# Fitting a minibinder to a Shedu SduA domain

The surface we are looking at is a largely hydrophobic patch, where a helix lies beside several strands, with arginines around its edge. It belongs to a Shedu anti-phage system SduA domain-containing protein from Gammaproteobacteria, and our sequence may be just one domain of that protein.

Here is the target: FLMQSYDGFLDIVEIKRPEGGLKFWQSTLDHGNYIPHSDLIKAITQSSIYIHEVEREADSHKFFKRVGGVTTIKPRCTLIYGRSNDWNIEQQEAFRILNSSYHNLTIMTFDHVLERAKRILGQNC

And here is the starting binder, 84 residues long: GMSERDTRTVKAYIGAYLAWRMDELNGNPSPEEEKRILREAKRAAKKYAKKNGLNVDVDAIFDEIEAMLEDMELFEFIYRLLFQ

Every structure and every change in binding here comes from computer prediction, with nothing measured at the bench.

The binder covers the patch mainly with two helices. Its helix 1 lies along the target's helical residues L114, A117, I120 and L121, while its helix 4 reaches from that same helix over to the strand residues F1, V13, I15 and I80. Each step makes a few swaps in the best design so far, which we call the baseline, and is judged against it.

## The target's helix and strands

We begin with A16D and E76Q, and the result is a large predicted loss. The binder's A16 nestles against the target's A117, I120 and L121, and its E76 lies against the target's F1. The variant has no reliable placement on the target. Burying a charged aspartate among hydrocarbon side chains is a likely cause, though the two swaps are not tested separately.

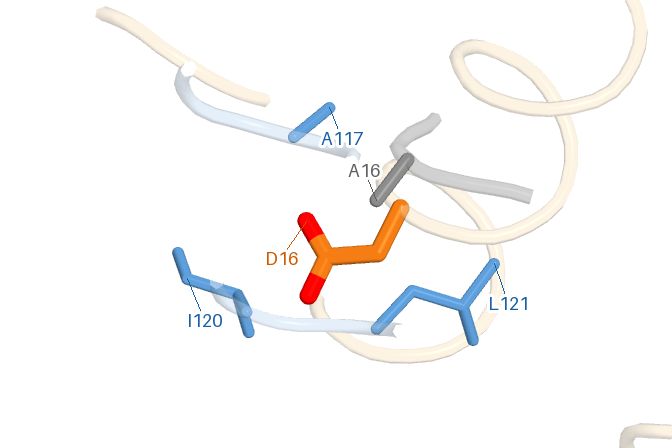
A16D beside the target's A117, I120 and L121, with the old side chain gray, the new one orange and the target's residues blue. Only one of the repeated predictions is pictured each time, with dashes for its possible hydrogen bonds; a bond that most other predictions lack is treated as absent in the text.

Next, Y17M with L82D gives a predicted loss. The binder's Y17 only grazes the target's L121, but its L82 rests on the target's A117 and makes a backbone hydrogen bond with R116. Again the binding position becomes uncertain. An arginine nearby might seem to invite aspartate, but that swap gives up leucine's hydrophobic contact.

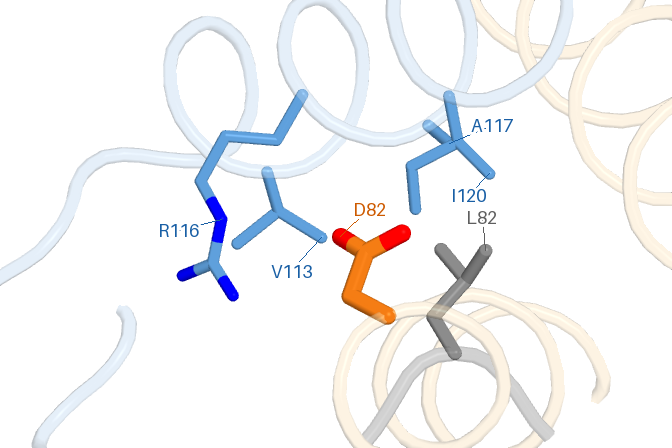
L82D with the target's V113, R116, A117 and I120.

Y13V and Y79E together also bring a predicted loss, so we still have the starting design. The binder's Y13 leans on the target's L121, and its Y79 covers the target's V13 and I80. No dependable complex emerges once both rings are gone, perhaps because glutamate is a poor cover for nonpolar strands.

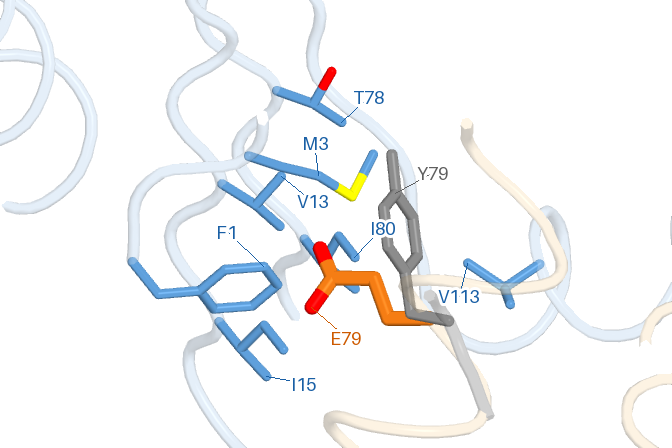
Y79E, laid onto the earlier design's pose, with the target's F1, M3, V13, I15, T78, I80 and V113.

What about A16I with Y48E? Another predicted loss, with the binder's position unresolved. Isoleucine is hydrophobic, but its branched side chain may crowd the space alanine occupies. The other swap removes a tyrosine that touches and hydrogen-bonds to the target's N124, so either could be responsible.

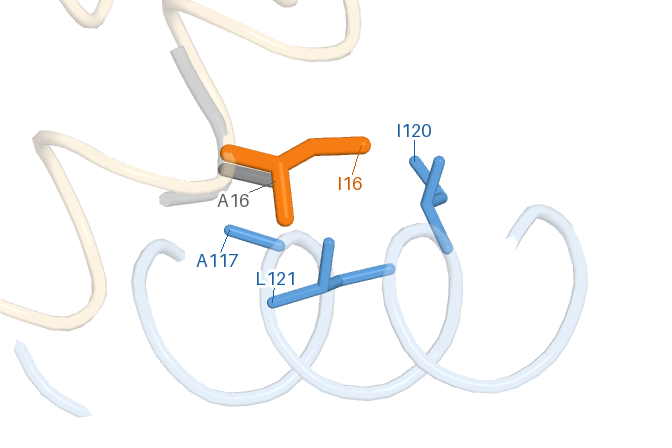
A16I with the target's A117, I120 and L121.

## Across the hydrophobic patch

Now take Y13H, A19M and F75L, which produce a large predicted gain. The binder's A19 hardly reaches the target's L114 and A117, whereas M19 settles against both and against V113. Its L75 keeps the old phenylalanine's contacts with the target's I15 and F110 but gives up V113, and H13 merely brushes the target's I120 and L121. A flexible methionine filling spare room is an attractive explanation, but the gain belongs to the trio. All three enter the baseline.

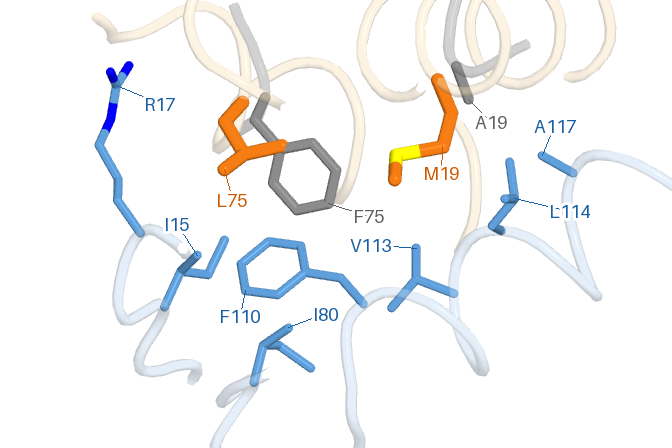
F75L and A19M with the target's I15, R17, I80, F110, V113, L114 and A117.

From there, H13N, A16W and R80V lead to a large predicted loss and no trustworthy arrangement of the two proteins. Tryptophan is probably too bulky for the spot that alanine fills. Valine, meanwhile, replaces the binder's R80, whose long side chain lies along the target's F1 and M3 and hydrogen-bonds to the backbone of L2.

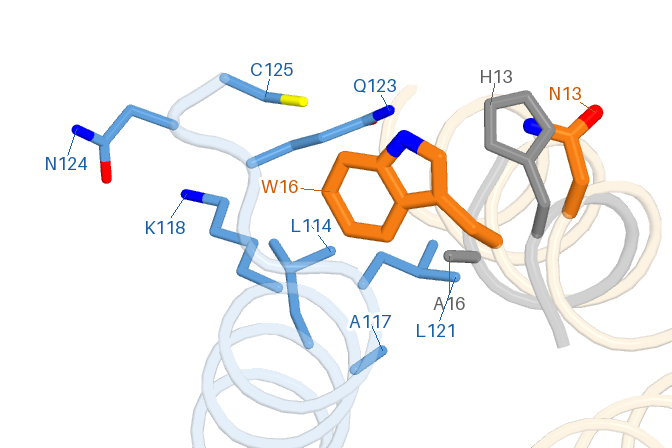
A16W and H13N with the target's L114, A117, K118, L121, Q123, N124 and C125.

The combination N52E, E76F and L82D comes out as a large predicted loss too. In the baseline, the binder's N52 skims the target's N124, E76 meets F1, and L82 meets R116 and A117. The variant cannot be placed with confidence, so we cannot tell whether the new phenylalanine would suit F1. This is the second loss involving aspartate at binder position 82.

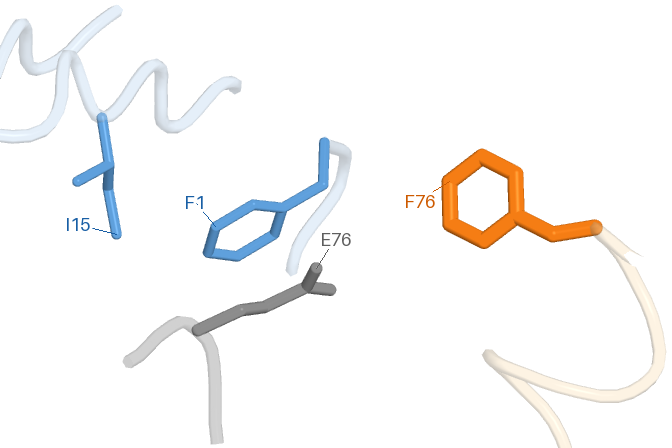
E76F, laid onto the earlier design's pose, with the target's F1 and I15.

## The strand side and the periphery

With N52G and Y79F, we get a predicted loss. G52 has no lasting contact with the target. The ring at binder position 79 shifts from the target's M3, V13 and I80 to I15, I80 and V113. Elsewhere, the binder's M19 loses the target's L114, L75 loses F110, and L82 loses A117. Removing a hydroxyl may change how the whole binder sits, although glycine could also loosen its helix 2.

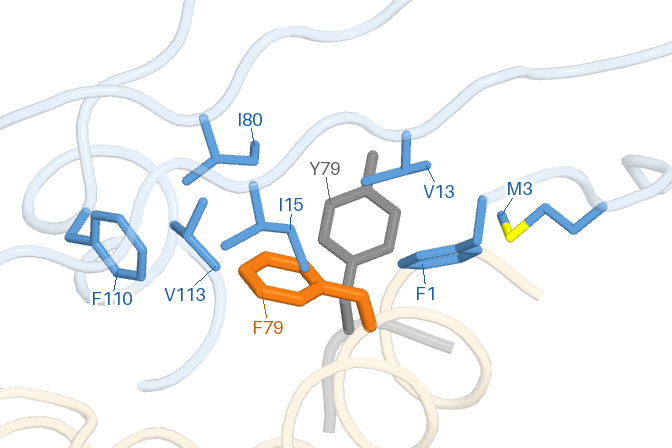
Y79F with the target's F1, M3, V13, I15, I80, F110 and V113.

The step that pairs E33Q with L81M yields a predicted gain, and both swaps join the baseline. Neither binder position touches the target steadily, before or after, so the contacts do not explain this result.

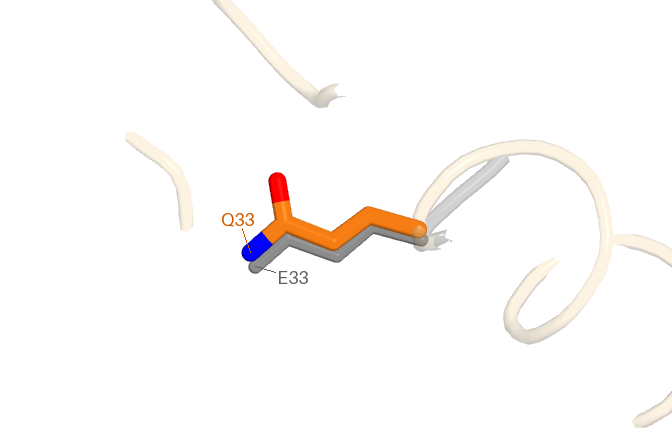
E33Q, with no target residue close enough to be drawn.

Y48D, E76A and R80Y add up to a predicted loss. Binder position 48 is by now out of steady contact, with either side chain. A76 gives up the target's F1 and only glances off V13 and I15. Y80 trades arginine's F1 contact and L2 backbone bond for contacts with the target's L2 and Q4, including a hydrogen bond to Q4.

The binder's Y79 also leaves the target's F1 and M3 and bonds to T78, while its H13 bonds to N124. The new hydrogen bonds apparently do not make up for uncovering F1.

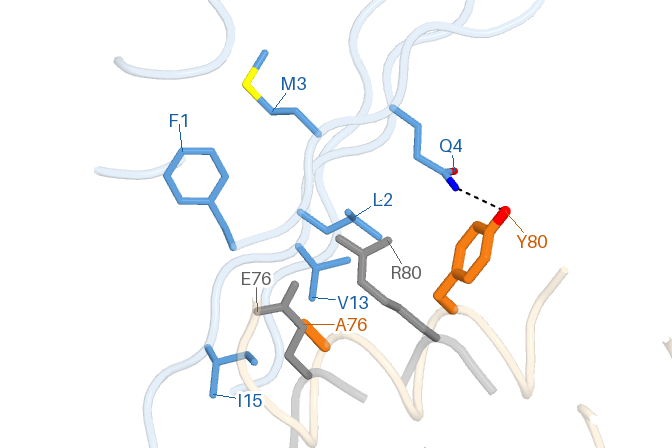
R80Y and E76A with the target's F1, L2, M3, Q4, V13 and I15.

D23E and Q84M look conservative in the first case and peripheral in the second, and they give a predicted loss. The binder's E23 keeps aspartate's salt bridge with the target's R83 and its contact with L114, and is no longer close to the like-charged D111. M84 drops glutamine's faint touch on the target's M3. These small differences offer no clear explanation.

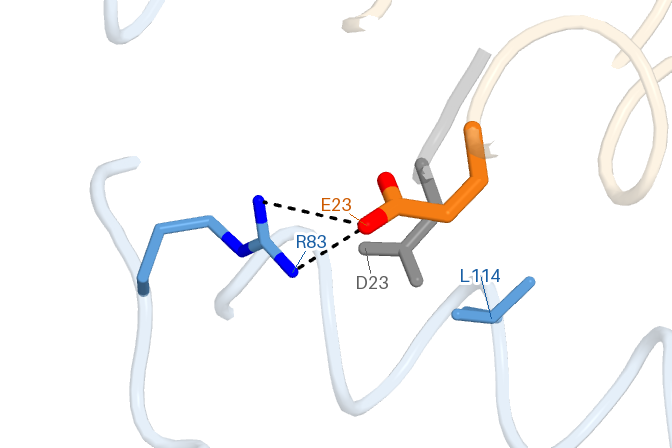
D23E with the target's R83 and L114.

## Around the target's A117

A large predicted loss follows from A16M with M19F. The binder's A16 and M19 both touch the target's A117, and enlarging them together leaves no convincing complex. The chemistry stays hydrophobic, which points to shape as the problem: neighboring bulky groups may hold the helices apart.

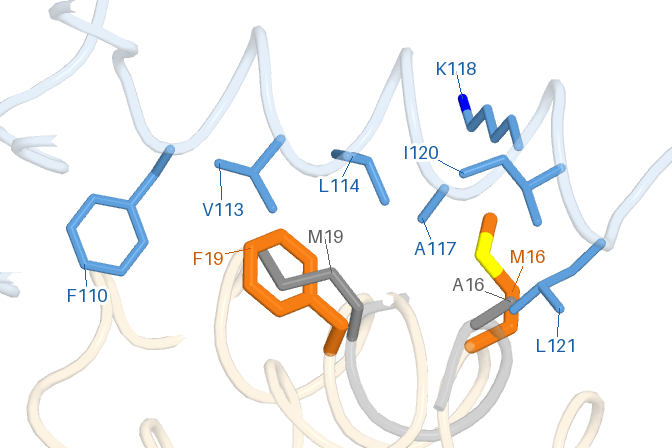
A16M and M19F with the target's F110, V113, L114, A117, K118, I120 and L121.

For M19N with L82W, the outcome is again a large predicted loss, without a well-defined binding position. Short, polar asparagine is unlikely to match methionine's coverage of the target's V113, L114 and A117. Tryptophan, in turn, may not fit where leucine meets the target's R116 and A117.

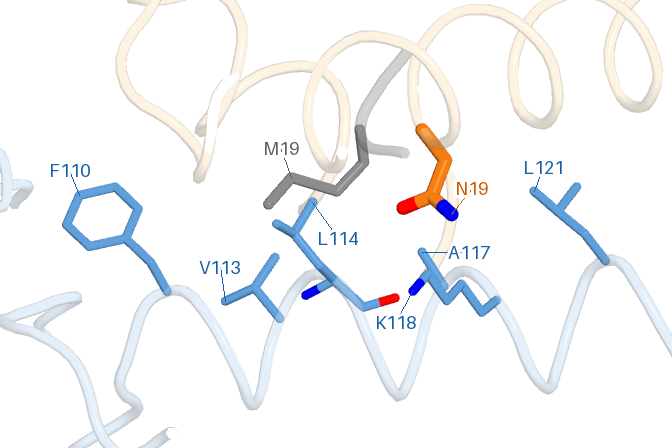
M19N with the target's F110, V113, L114, A117, K118 and L121.

A16F and R80S likewise register a large predicted loss, and the docking is uncertain. Phenylalanine brings a rigid ring to the snug site by the target's A117, I120 and L121. Serine probably lacks the reach that lets arginine lie on the target's F1 and bond to the L2 backbone.

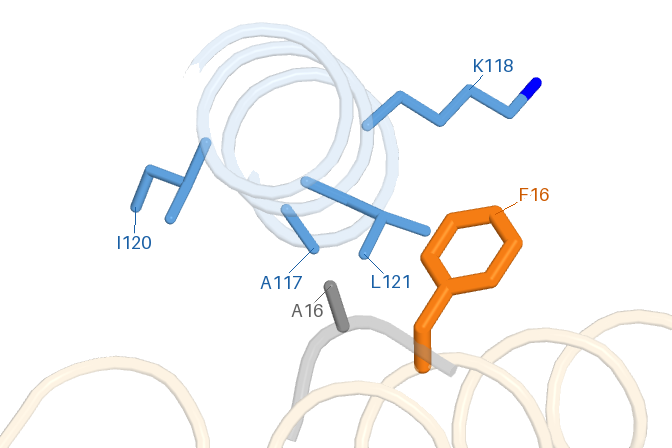
A16F with the target's A117, K118, I120 and L121.

Swapping in L82N and F83M causes a large predicted loss, and here we can inspect the contacts. N82 keeps the backbone hydrogen bond with the target's R116 but loses A117. M83 keeps the target's M108 and moves from R116 toward V13, T78 and I80.

The binder's Y79 leaves the target's F1 and picks up I15, F110 and V113, while its L75 loses I15 and F110. Helix 4 seems to have slipped, and the backbone bond alone does not appear to hold it.

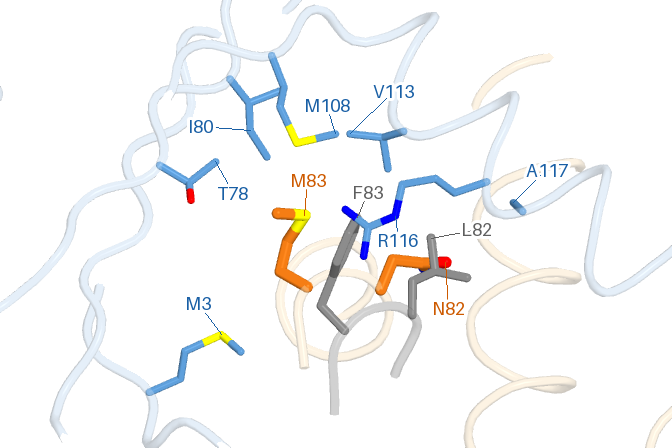
F83M and L82N with the target's M3, T78, I80, M108, V113, R116 and A117.

Then come R80Y and L82R, for a large predicted loss that leaves the baseline unchanged. No firm placement is found. The binder loses the arginine that meets the target's F1 and L2, and puts a positive charge near the target's R116. R80Y was part of a milder loss earlier, which casts suspicion on L82R, although the accompanying swaps differ.

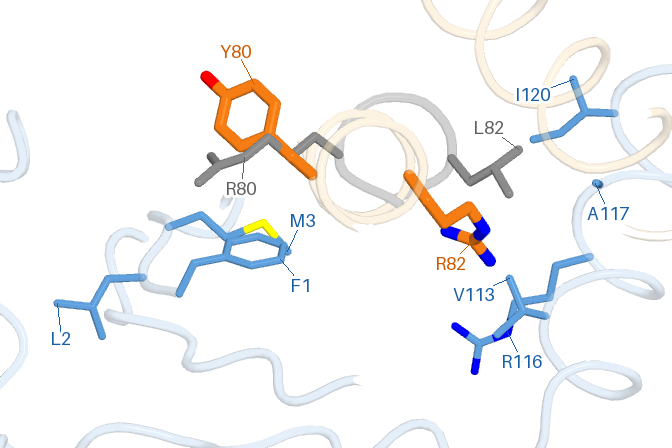
L82R and R80Y with the target's F1, L2, M3, V113, R116, A117 and I120.

## Helix 1 and the loop beyond it

G15A with G27L delivers a predicted gain, and both are carried forward. Neither glycine has a steady target contact, and A15 has none either. L27, however, reaches the target's P18 and F110 and makes a backbone hydrogen bond with R17. The binder's F83 also gains the target's V113, while its Y79 loses F1. Leucine plausibly extends the hydrophobic interface, and alanine may steady helix 1, but we cannot divide the credit.

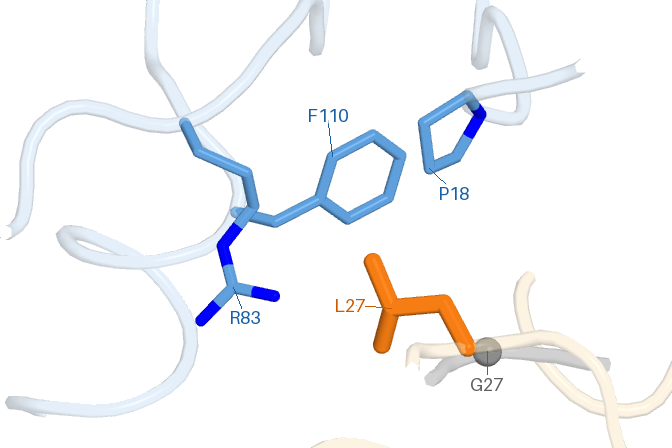
G27L with the target's P18, R83 and F110.

Trying A16L with L27M on that baseline results in a large predicted loss. L16 touches only the target's L121, abandoning A117 and I120. M27 keeps the target's P18 and F110 but loses the bond with R17.

The effects spread: the binder's M19 loses the target's A117, L82 loses its bond with R116, and F83 exchanges M108 for A117. The binder's N26 gains a hydrogen bond to the target's R83, and its N28 meets E19. The pattern suggests that leucine at position 16 wedges the helices apart, though L27M may contribute.

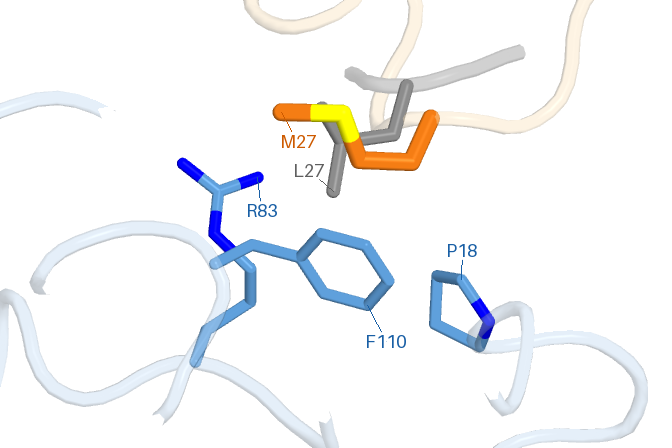
L27M with the target's P18, R83 and F110.

## What this target wants

The best design overall carries Y13H, G15A, A19M, G27L, E33Q, F75L and L81M. It shows a large predicted gain over the start, with a confidently modelled interface.

Its sequence is: GMSERDTRTVKAHIAAYLMWRMDELNLNPSPEQEKRILREAKRAAKKYAKKNGLNVDVDAIFDEIEAMLEDMELLEFIYRMLFQ

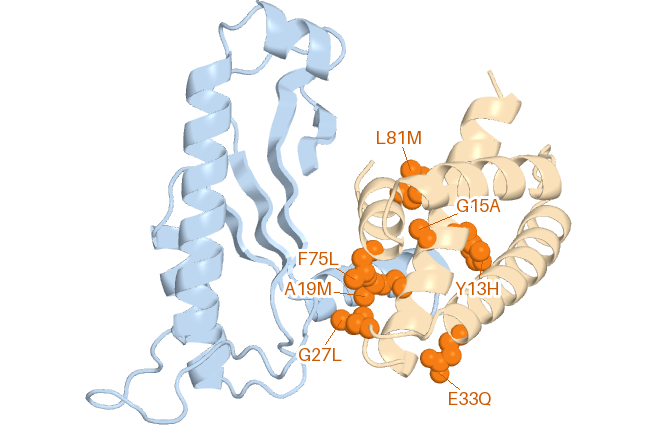
The whole final complex, with the target pale blue, the binder pale orange and the side chains that differ from the start as orange spheres.

Because the swaps always come in groups, we read these preferences as patterns. Against the target's helix, the predictions favor a small alanine at binder position 16, a flexible methionine at 19 and a leucine at 82, all meeting the target's A117. The binder's H13 and W20 cover L121 alongside them.

Toward the strands, they favor hydrophobic cover from the binder's L75, Y79 and F83, with its E76 and R80 against the target's F1 and R80 bonded to the L2 backbone. At the rim, the favored design has leucine at 27 against the target's P18 and F110, and acidic side chains facing arginines: the binder's D23 pairs with the target's R83, and its E73 with R17.

The predictions argue against anything larger than alanine at binder position 16, charged, polar or oversized replacements at 82, and polar or rigid, bulky replacements at 19. They also counsel caution over changing Y79 or R80, or accepting new hydrogen bonds at the cost of existing hydrophobic contacts.